# Substitutions in a minibinder against a CHC2 zinc finger domain-containing protein

The target is a CHC2 zinc finger domain-containing protein from *Limosilactobacillus fermentum*.

Target sequence: MVKDNNYVEQLKGMLPQYLDILGVSTKRPFKCLNPNHMDKTPSMSFDAKDGRHVHCFGCGATLDIFDLIAVNELKSPVIDGPDGKPKVEYSFSEAYNKILQVFNVDAKPILKVNINSLKMNERAN

Starting binder sequence: SLEALIQRTINLLVIEFQAYGEFAADRGLPGSDDDLDEQIKDDYPPEVLRRARAKLARVRAAQ

Co-folded model of the target and the binder:
């Protein structure tokens, strides 16, 4: 049966477009996007084989678009993972919705405040 | 209309729950609906979340 979704794989495939937004070339190494790693020589590169990750040879970070959105847009902290490599700490929902916002993908869910306002208007009628 | 907006929100929530399952599976995490529900419960009226999870269950049953 053909699946109705591939949502995460679709979004991960947009990593090159997001790197363009950041002003980063995928054709050569660039400065590490881990804010805890202040490399003088470009140590991070795009994984052209899978098209889904960037990897830093200095700090060991391997990041997909969810991780990068969290770091750049949400200012999420980067911590030491259980394997000693950097991990970005964030909630899925915040990163997912931020990706949708960055790429102007349709329809942010109704915010709680907006729904309460609409309910009050419906009662008045 | 309010009902149309609520229905659109329900449909988008079903997609987000499906996406969370994919995200979690990709990372080797359990990815339960309760995990996502806990992340977003303060963003929506409880009735909207309940309806979205009921619809998600029906969608999964039809697959």
């Amino acid at each position: 049966m053909v699946k109705d979704n591939n949502y995460v794989e679709q979004l991960k495939g947009m990593l090159p477009q997001y790197l363009d937004i950041l002003g980063v070339s995928t054709k050569r190494p660039f400065k590490c996007l881990n804010p805890n790693h202040m490399d003088k020589t470009p140590s991070m590169s795009f994984d052209a084989k899978d098209g889904r990750h960037v990897h830093c040879f200095g700090c060991g970070a391997t990041l997909d678009i969810f991780d990068l959105i969290a770091v750049n847009e949400l200012k999420s902290p980067v911590i030491d993972g259980p394997d000693g490599k950097p991990k970005v700490e964030y909630s899925f929902s915040e990163a997912y919705n931020k990706i949708l916002q960055v790429f102007n993908v349709d329809a942010k869910p109704i915010l709680k405040v907006n729904i309460n306002s609409l309910k009050m208007n419906e009662r008045a009628n | 209309s309010l009902e149309a907006l609520i229905q659109r929100t329900i449909n988008l929530l079903v997609i987000e729950f499906q996406a969370y399952g994919e995200f979690a599976a990709d990372r080797g995490l359990p990815g339960s609906d309760d995990d996502l529900d806990e992340q977003i419960k303060d963003d929506y009226p409880p009735e909207v979340l309940r309806r979205a999870r009921a619809k998600l269950a029906r969608v999964r049953a039809a697959q």

All structures and binding effects described here are predicted by computation rather than measured in the laboratory.

## Step 1: Y44→V

Replacing the binder's loop residue Y44 with valine is predicted to impair binding severely. The tyrosine only grazes target K112, yet the variant has no reliable bound arrangement. So light a contact does not explain the loss, and the starting design remains the running best.

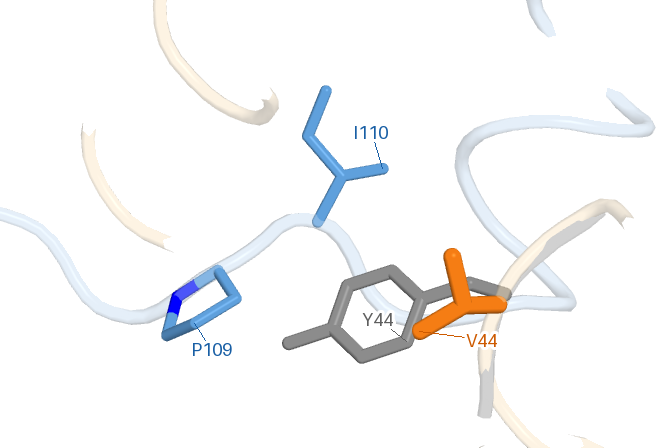
Y44→V overlaid on the earlier pose near target P109 and I110, with the old side chain gray, the new one orange and target residues blue. These views use one predicted model apiece and draw its polar contacts as dashes; only those that persist from model to model count as bonds in the text.

## Step 2: L12→G

In the binder's first helix, L12→G is predicted to improve binding and becomes the running best. Leucine rests against target A107, whereas glycine just brushes K108. Binder R8 also trades its salt bridge with target D106 for packing against P109. Removing the side chain may let this target loop settle more favorably along the helix.

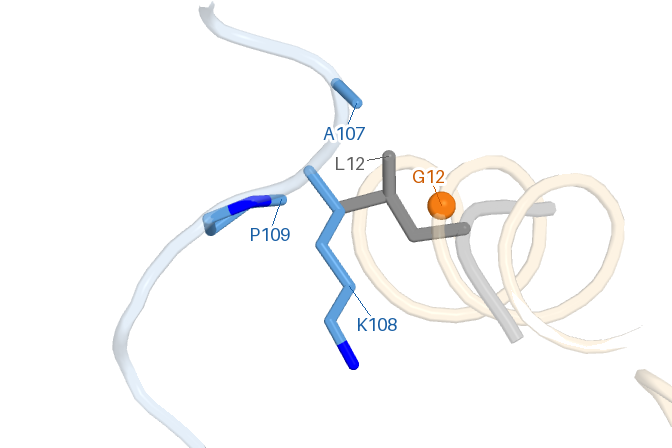
L12→G beside target A107, K108 and P109.

## Step 3: E16→V

A large predicted loss of binding follows E16→V in the first helix. The glutamate hydrogen-bonds to target S93, lies against Y96 and forms a salt bridge with K108. With valine, no dependable complex emerges, perhaps because its short, branched side chain fits this site poorly. E16 is retained.

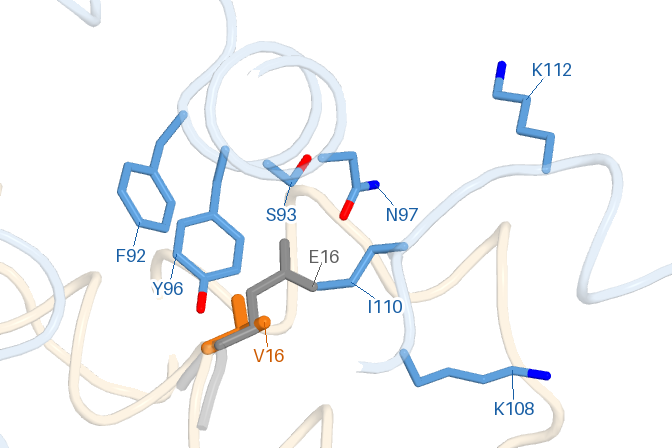
E16→V among target S93, Y96, N97 and K108.

## Step 4: E22→W

The substitution E22→W, further along the same helix, is predicted to impair binding sharply. E22 packs against target N5, N6 and V8 and accepts hydrogen bonds from the backbone of Y7 and V8. A bulky indole cannot replace those bonds, which may explain why the binder's placement becomes uncertain. The variant is discarded.

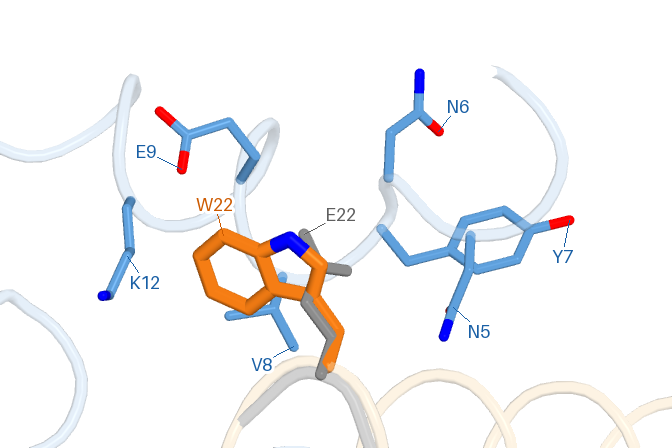
E22→W overlaid on the earlier pose near target N5, N6, Y7 and V8.

## Step 5: G12→S

Serine in place of the binder's G12 is predicted to impair binding greatly, so glycine stays. The faint contact with target K108 gives way to an unresolved binding mode. Size alone is no explanation, since the larger leucine was accommodated; a hydroxyl may be unwelcome here.

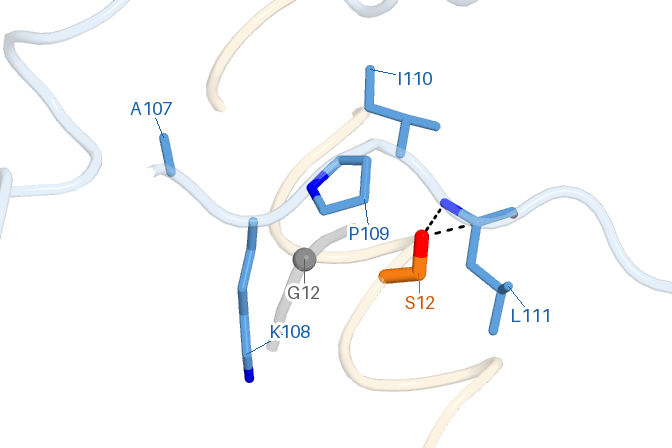
G12→S next to target residues A107 to L111.

## Step 6: L5→F

Near the start of the first helix, L5→F leaves predicted binding essentially unchanged and is not adopted. Leucine packs against target P109 and L111, while phenylalanine finds no lasting partner, and binder R8 loses its contact with P109. These peripheral contacts appear to contribute little.

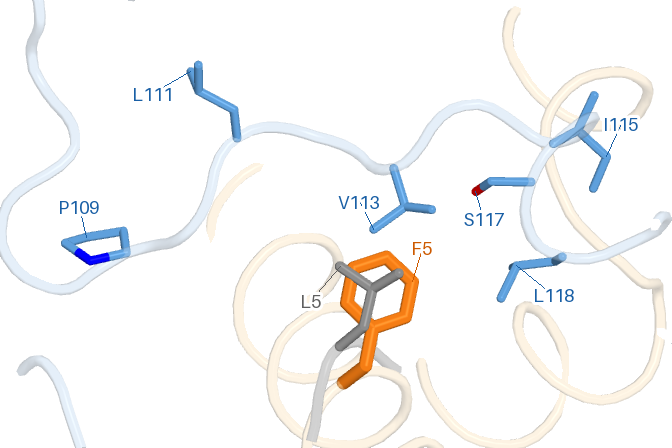
L5→F near target P109, L111, V113 and L118.

## Step 7: L29→G

The loop substitution L29→G is predicted to impair binding heavily and is set aside. Neither residue touches the target consistently, but the binder shifts. Its R8, I15 and E16 lose contacts with target P109, Y7 and S93, respectively, while its T9, E16 and A19 gain packing against V113, I110 and F92. Leucine may brace the binder's fold, where glycine would add flexibility.

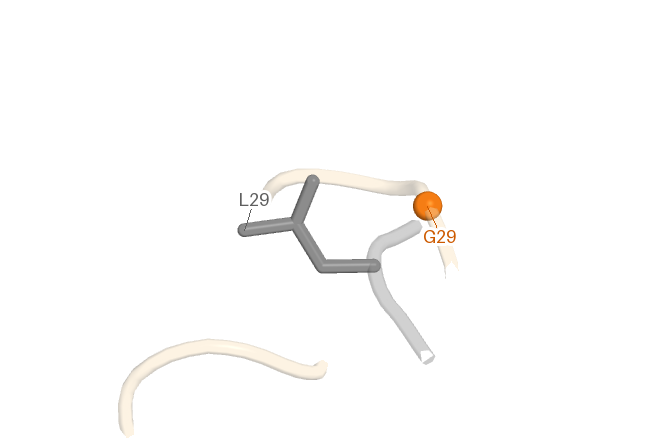
L29→G, with no target residue close enough to be drawn.

## Step 8: E22→R

Reversing the charge with E22→R is also predicted to impair binding severely, and E22 is kept. The variant has no well-defined position on the target. Like tryptophan, arginine cannot accept the backbone hydrogen bonds from target Y7 and V8, suggesting that this site needs an acceptor.

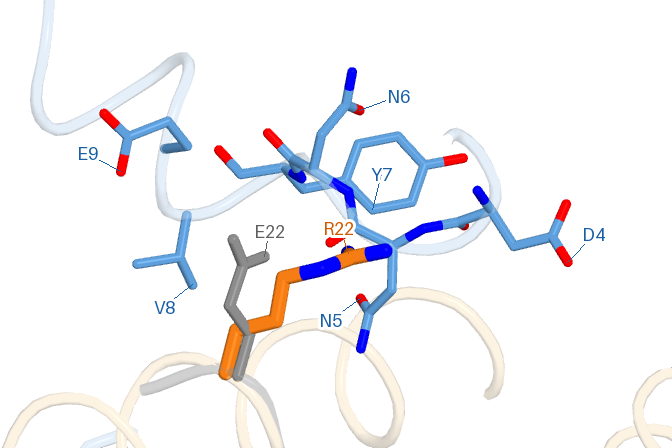
E22→R overlaid on the earlier pose beside target residues D4 to E9.

## Step 9: E16→L

Leucine at binder position 16 is predicted to impair binding markedly and is not carried forward. It packs against target F92, S93 and Y96, but gives up glutamate's hydrogen bond and salt bridge. Binder F23 gains a contact with target V8, and binder R8 loses P109. Hydrophobic contact alone seems insufficient, possibly because the forked side chain fits awkwardly.

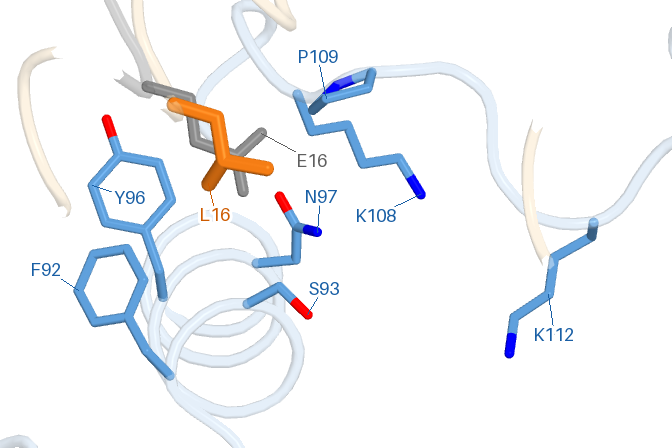
E16→L against target F92, S93 and Y96.

## Step 10: E16→I

With E16→I, predicted binding again falls steeply, and the running best stands. No credible complex replaces the one in which glutamate meets target S93, Y96 and K108. Isoleucine, like valine, branches next to the backbone, which may suit both the helix and this site poorly.

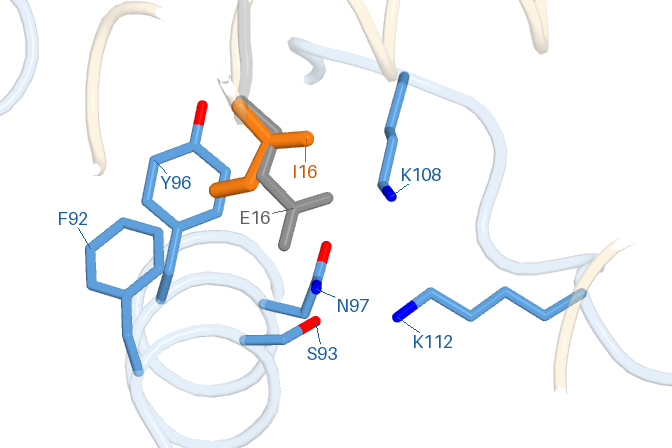
E16→I overlaid on the earlier pose near target S93, Y96 and K108.

## Step 11: D26→N

Late in the first helix, D26→N is predicted to impair binding drastically and is rejected. Aspartate forms a salt bridge with target K12 while lying near the like-charged D64. Asparagine has almost the same shape but no charge, and yields no reliable docking. The attraction to K12 apparently outweighs any repulsion from D64.

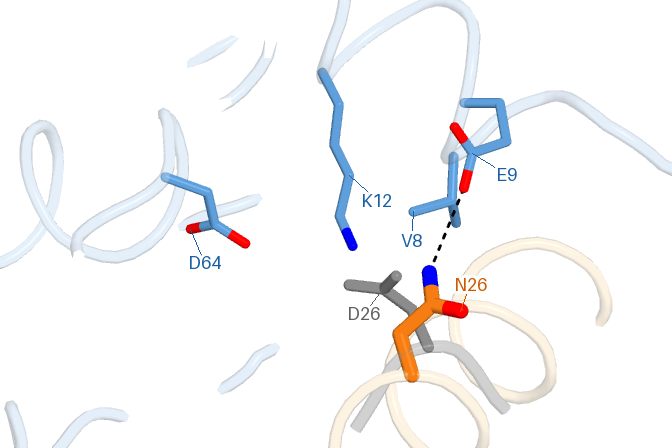
D26→N near target K12 and D64.

## Step 12: Q39→E

In the second helix, Q39→E is predicted to improve binding and joins G12 in the running best. Glutamate preserves glutamine's hydrogen bonds to the backbone of target F92 and S93, and adds a hydrogen bond and packing with S91. A carboxylate plausibly suits this cluster of donors at the start of a target helix. Binder L2 loses its contact with target E122.

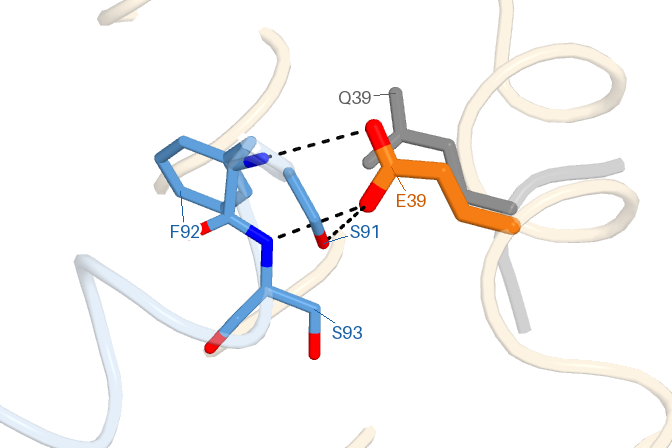
Q39→E beside target S91, F92 and S93.

## Step 13: E39→S

Shortening the same residue with E39→S is predicted to impair binding substantially, so E39 remains. Serine, probably too short to reach, keeps none of the contacts with target S91, F92 and S93. Binder E16 also loses a hydrogen bond to target N97, and binder R27 approaches the like-charged target K12. New packing of binder L5 against target L118 does not compensate.

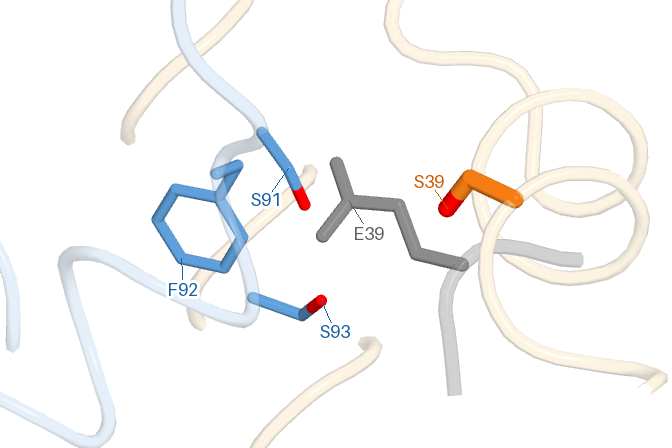
E39→S near target S91, F92 and S93.

## Step 14: E16→F

The substitution E16→F is predicted to impair binding strongly and is dropped. In the running best, glutamate hydrogen-bonds to target S93 and N97 and rests on Y96. Phenylalanine instead packs against F92, S93, Y96 and I110, while binder D43 loses its packing with target K112. The rigid ring may be too bulky, despite its broader contact.

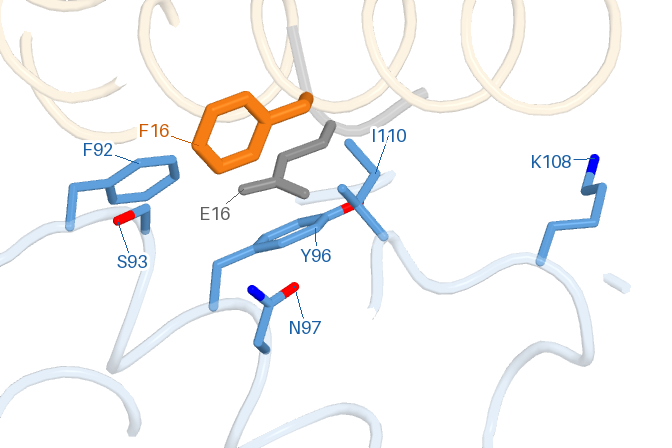
E16→F among target F92, S93, Y96 and I110.

## Step 15: L13→D

Introducing aspartate at L13, in the first helix, is predicted to impair binding severely; leucine is retained. L13 has no persistent target contact, so the interface does not explain why the variant lacks a trustworthy pose. A charged residue with low helix propensity may disturb the binder's own fold.

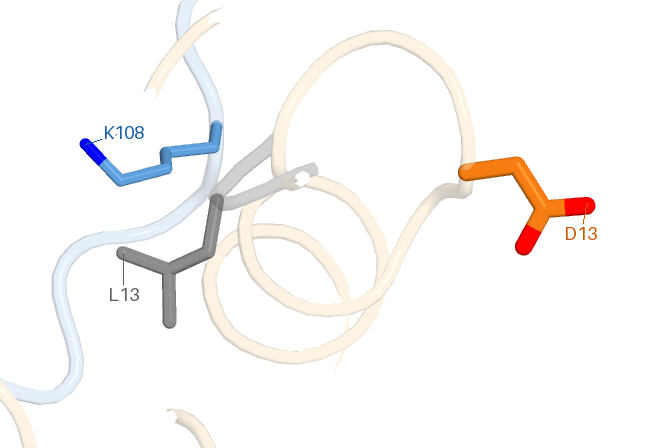
L13→D overlaid on the earlier pose near target K108.

## Step 16: Y44→A

Predicted binding suffers greatly from Y44→A, which is not kept. Tyrosine lightly touches target I110, L111 and K112, whereas alanine makes no stable contact. Binder D43 loses its packing with target K112, and binder E16 its hydrogen bond to N97. Together with the valine result, this suggests that the large ring helps organize the binder's loop.

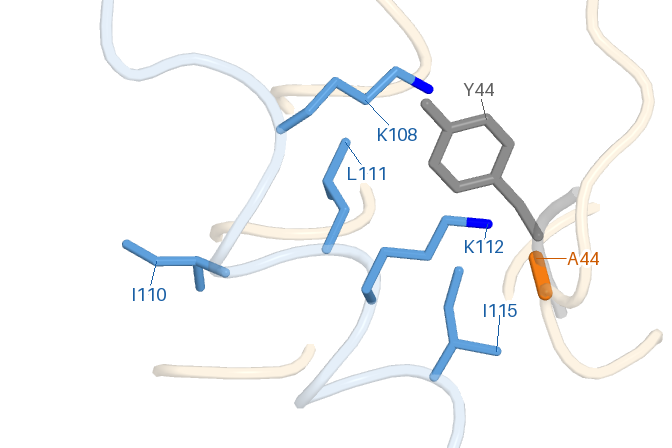
Y44→A near target I110, L111 and K112.

## Step 17: E16→M

Methionine at position 16 is predicted to improve binding, giving a new running best. It forgoes the hydrogen bonds to target S93 and N97, keeps the packing against Y96 and also reaches P109. Binder E39 gains a further hydrogen bond to S93. Glutamate's polar contacts are thus replaceable. Methionine shares its long, flexible stem, and may fit where branched or aromatic hydrophobic residues cannot.

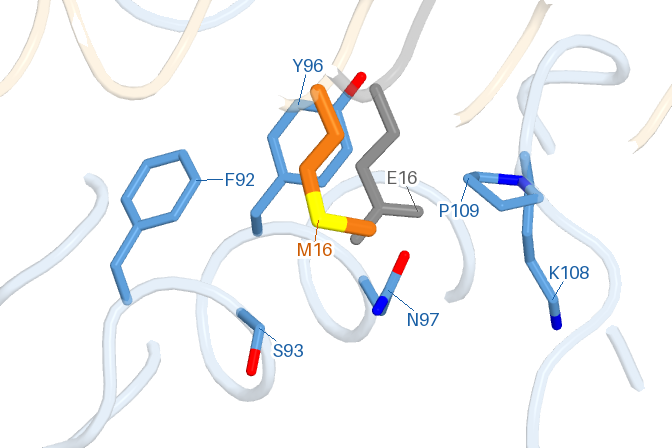
E16→M near target S93, Y96, N97 and P109.

## Step 18: E38→A

In the second helix, E38→A has no appreciable effect on predicted binding, and the running best is unchanged. Neither side chain engages the target steadily, and alanine is well suited to a helix.

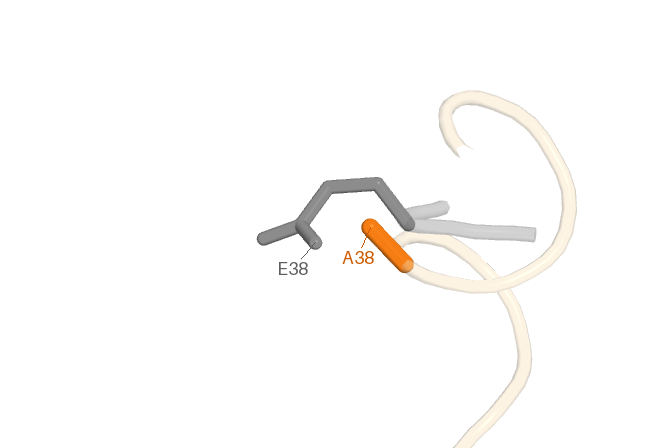
E38→A, with no target residue near enough to be shown.

## Step 19: D26→E

Lengthening the acid with D26→E leaves predicted binding about the same, so D26 stays. Both residues form the salt bridge with target K12. Set beside the asparagine result, this implies that charge matters more than exact length.

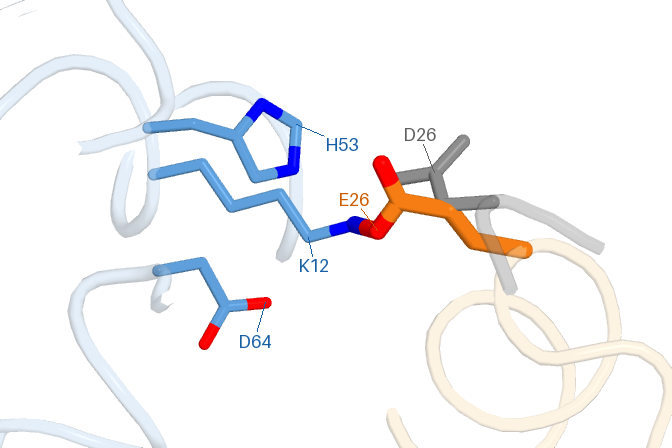
D26→E near target K12, H53 and D64.

## The final design

The best design combines L12→G, Q39→E and E16→M. It has a confidently modelled interface and is predicted to bind far better than the starting design.

Final binder sequence: SLEALIQRTINGLVIMFQAYGEFAADRGLPGSDDDLDEEIKDDYPPEVLRRARAKLARVRAAQ

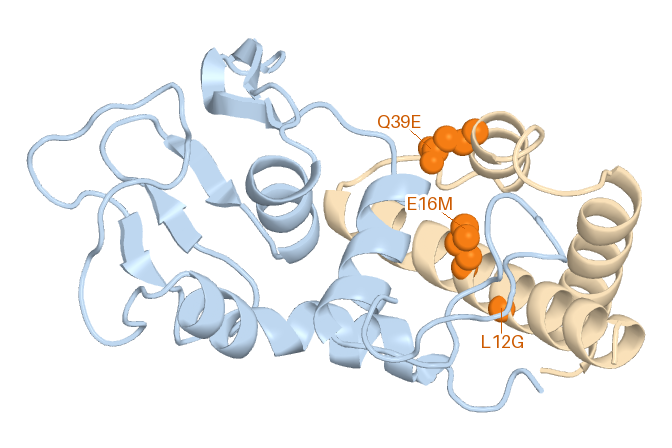
The final complex, with the target pale blue, the binder pale orange and side chains that differ from the start as orange spheres.

## What the target wants from a binder

The predictions favor a hydrophobic helical face bordered by acidic anchors. Binder M16 and A19 pack against target Y96, I15 against Y7, Y20 against F92, and F23 against F66, Y90 and F92. Of these, only position 16 was varied. It favors methionine, tolerates glutamate, and fares badly with valine, isoleucine, leucine or phenylalanine.

Among the anchors, binder position 39 favors glutamate, which hydrogen-bonds to target S91, F92 and S93; glutamine does less well and serine far worse. Position 26 needs a negative charge opposite target K12. Position 22 favors glutamate over tryptophan or arginine, although its only contact in the final model is packing against target V8. Two untested binder residues add salt bridges: R27 with target D64 and D67, and D43 with K112.

Beside the target loop around K108, the predictions favor glycine at binder position 12 over leucine, and especially over serine. They also argue against shrinking binder Y44 or L29, or placing aspartate at L13, even though these residues touch the target little or not at all. Binder positions 5 and 38 appear more permissive, each on the evidence of one substitution.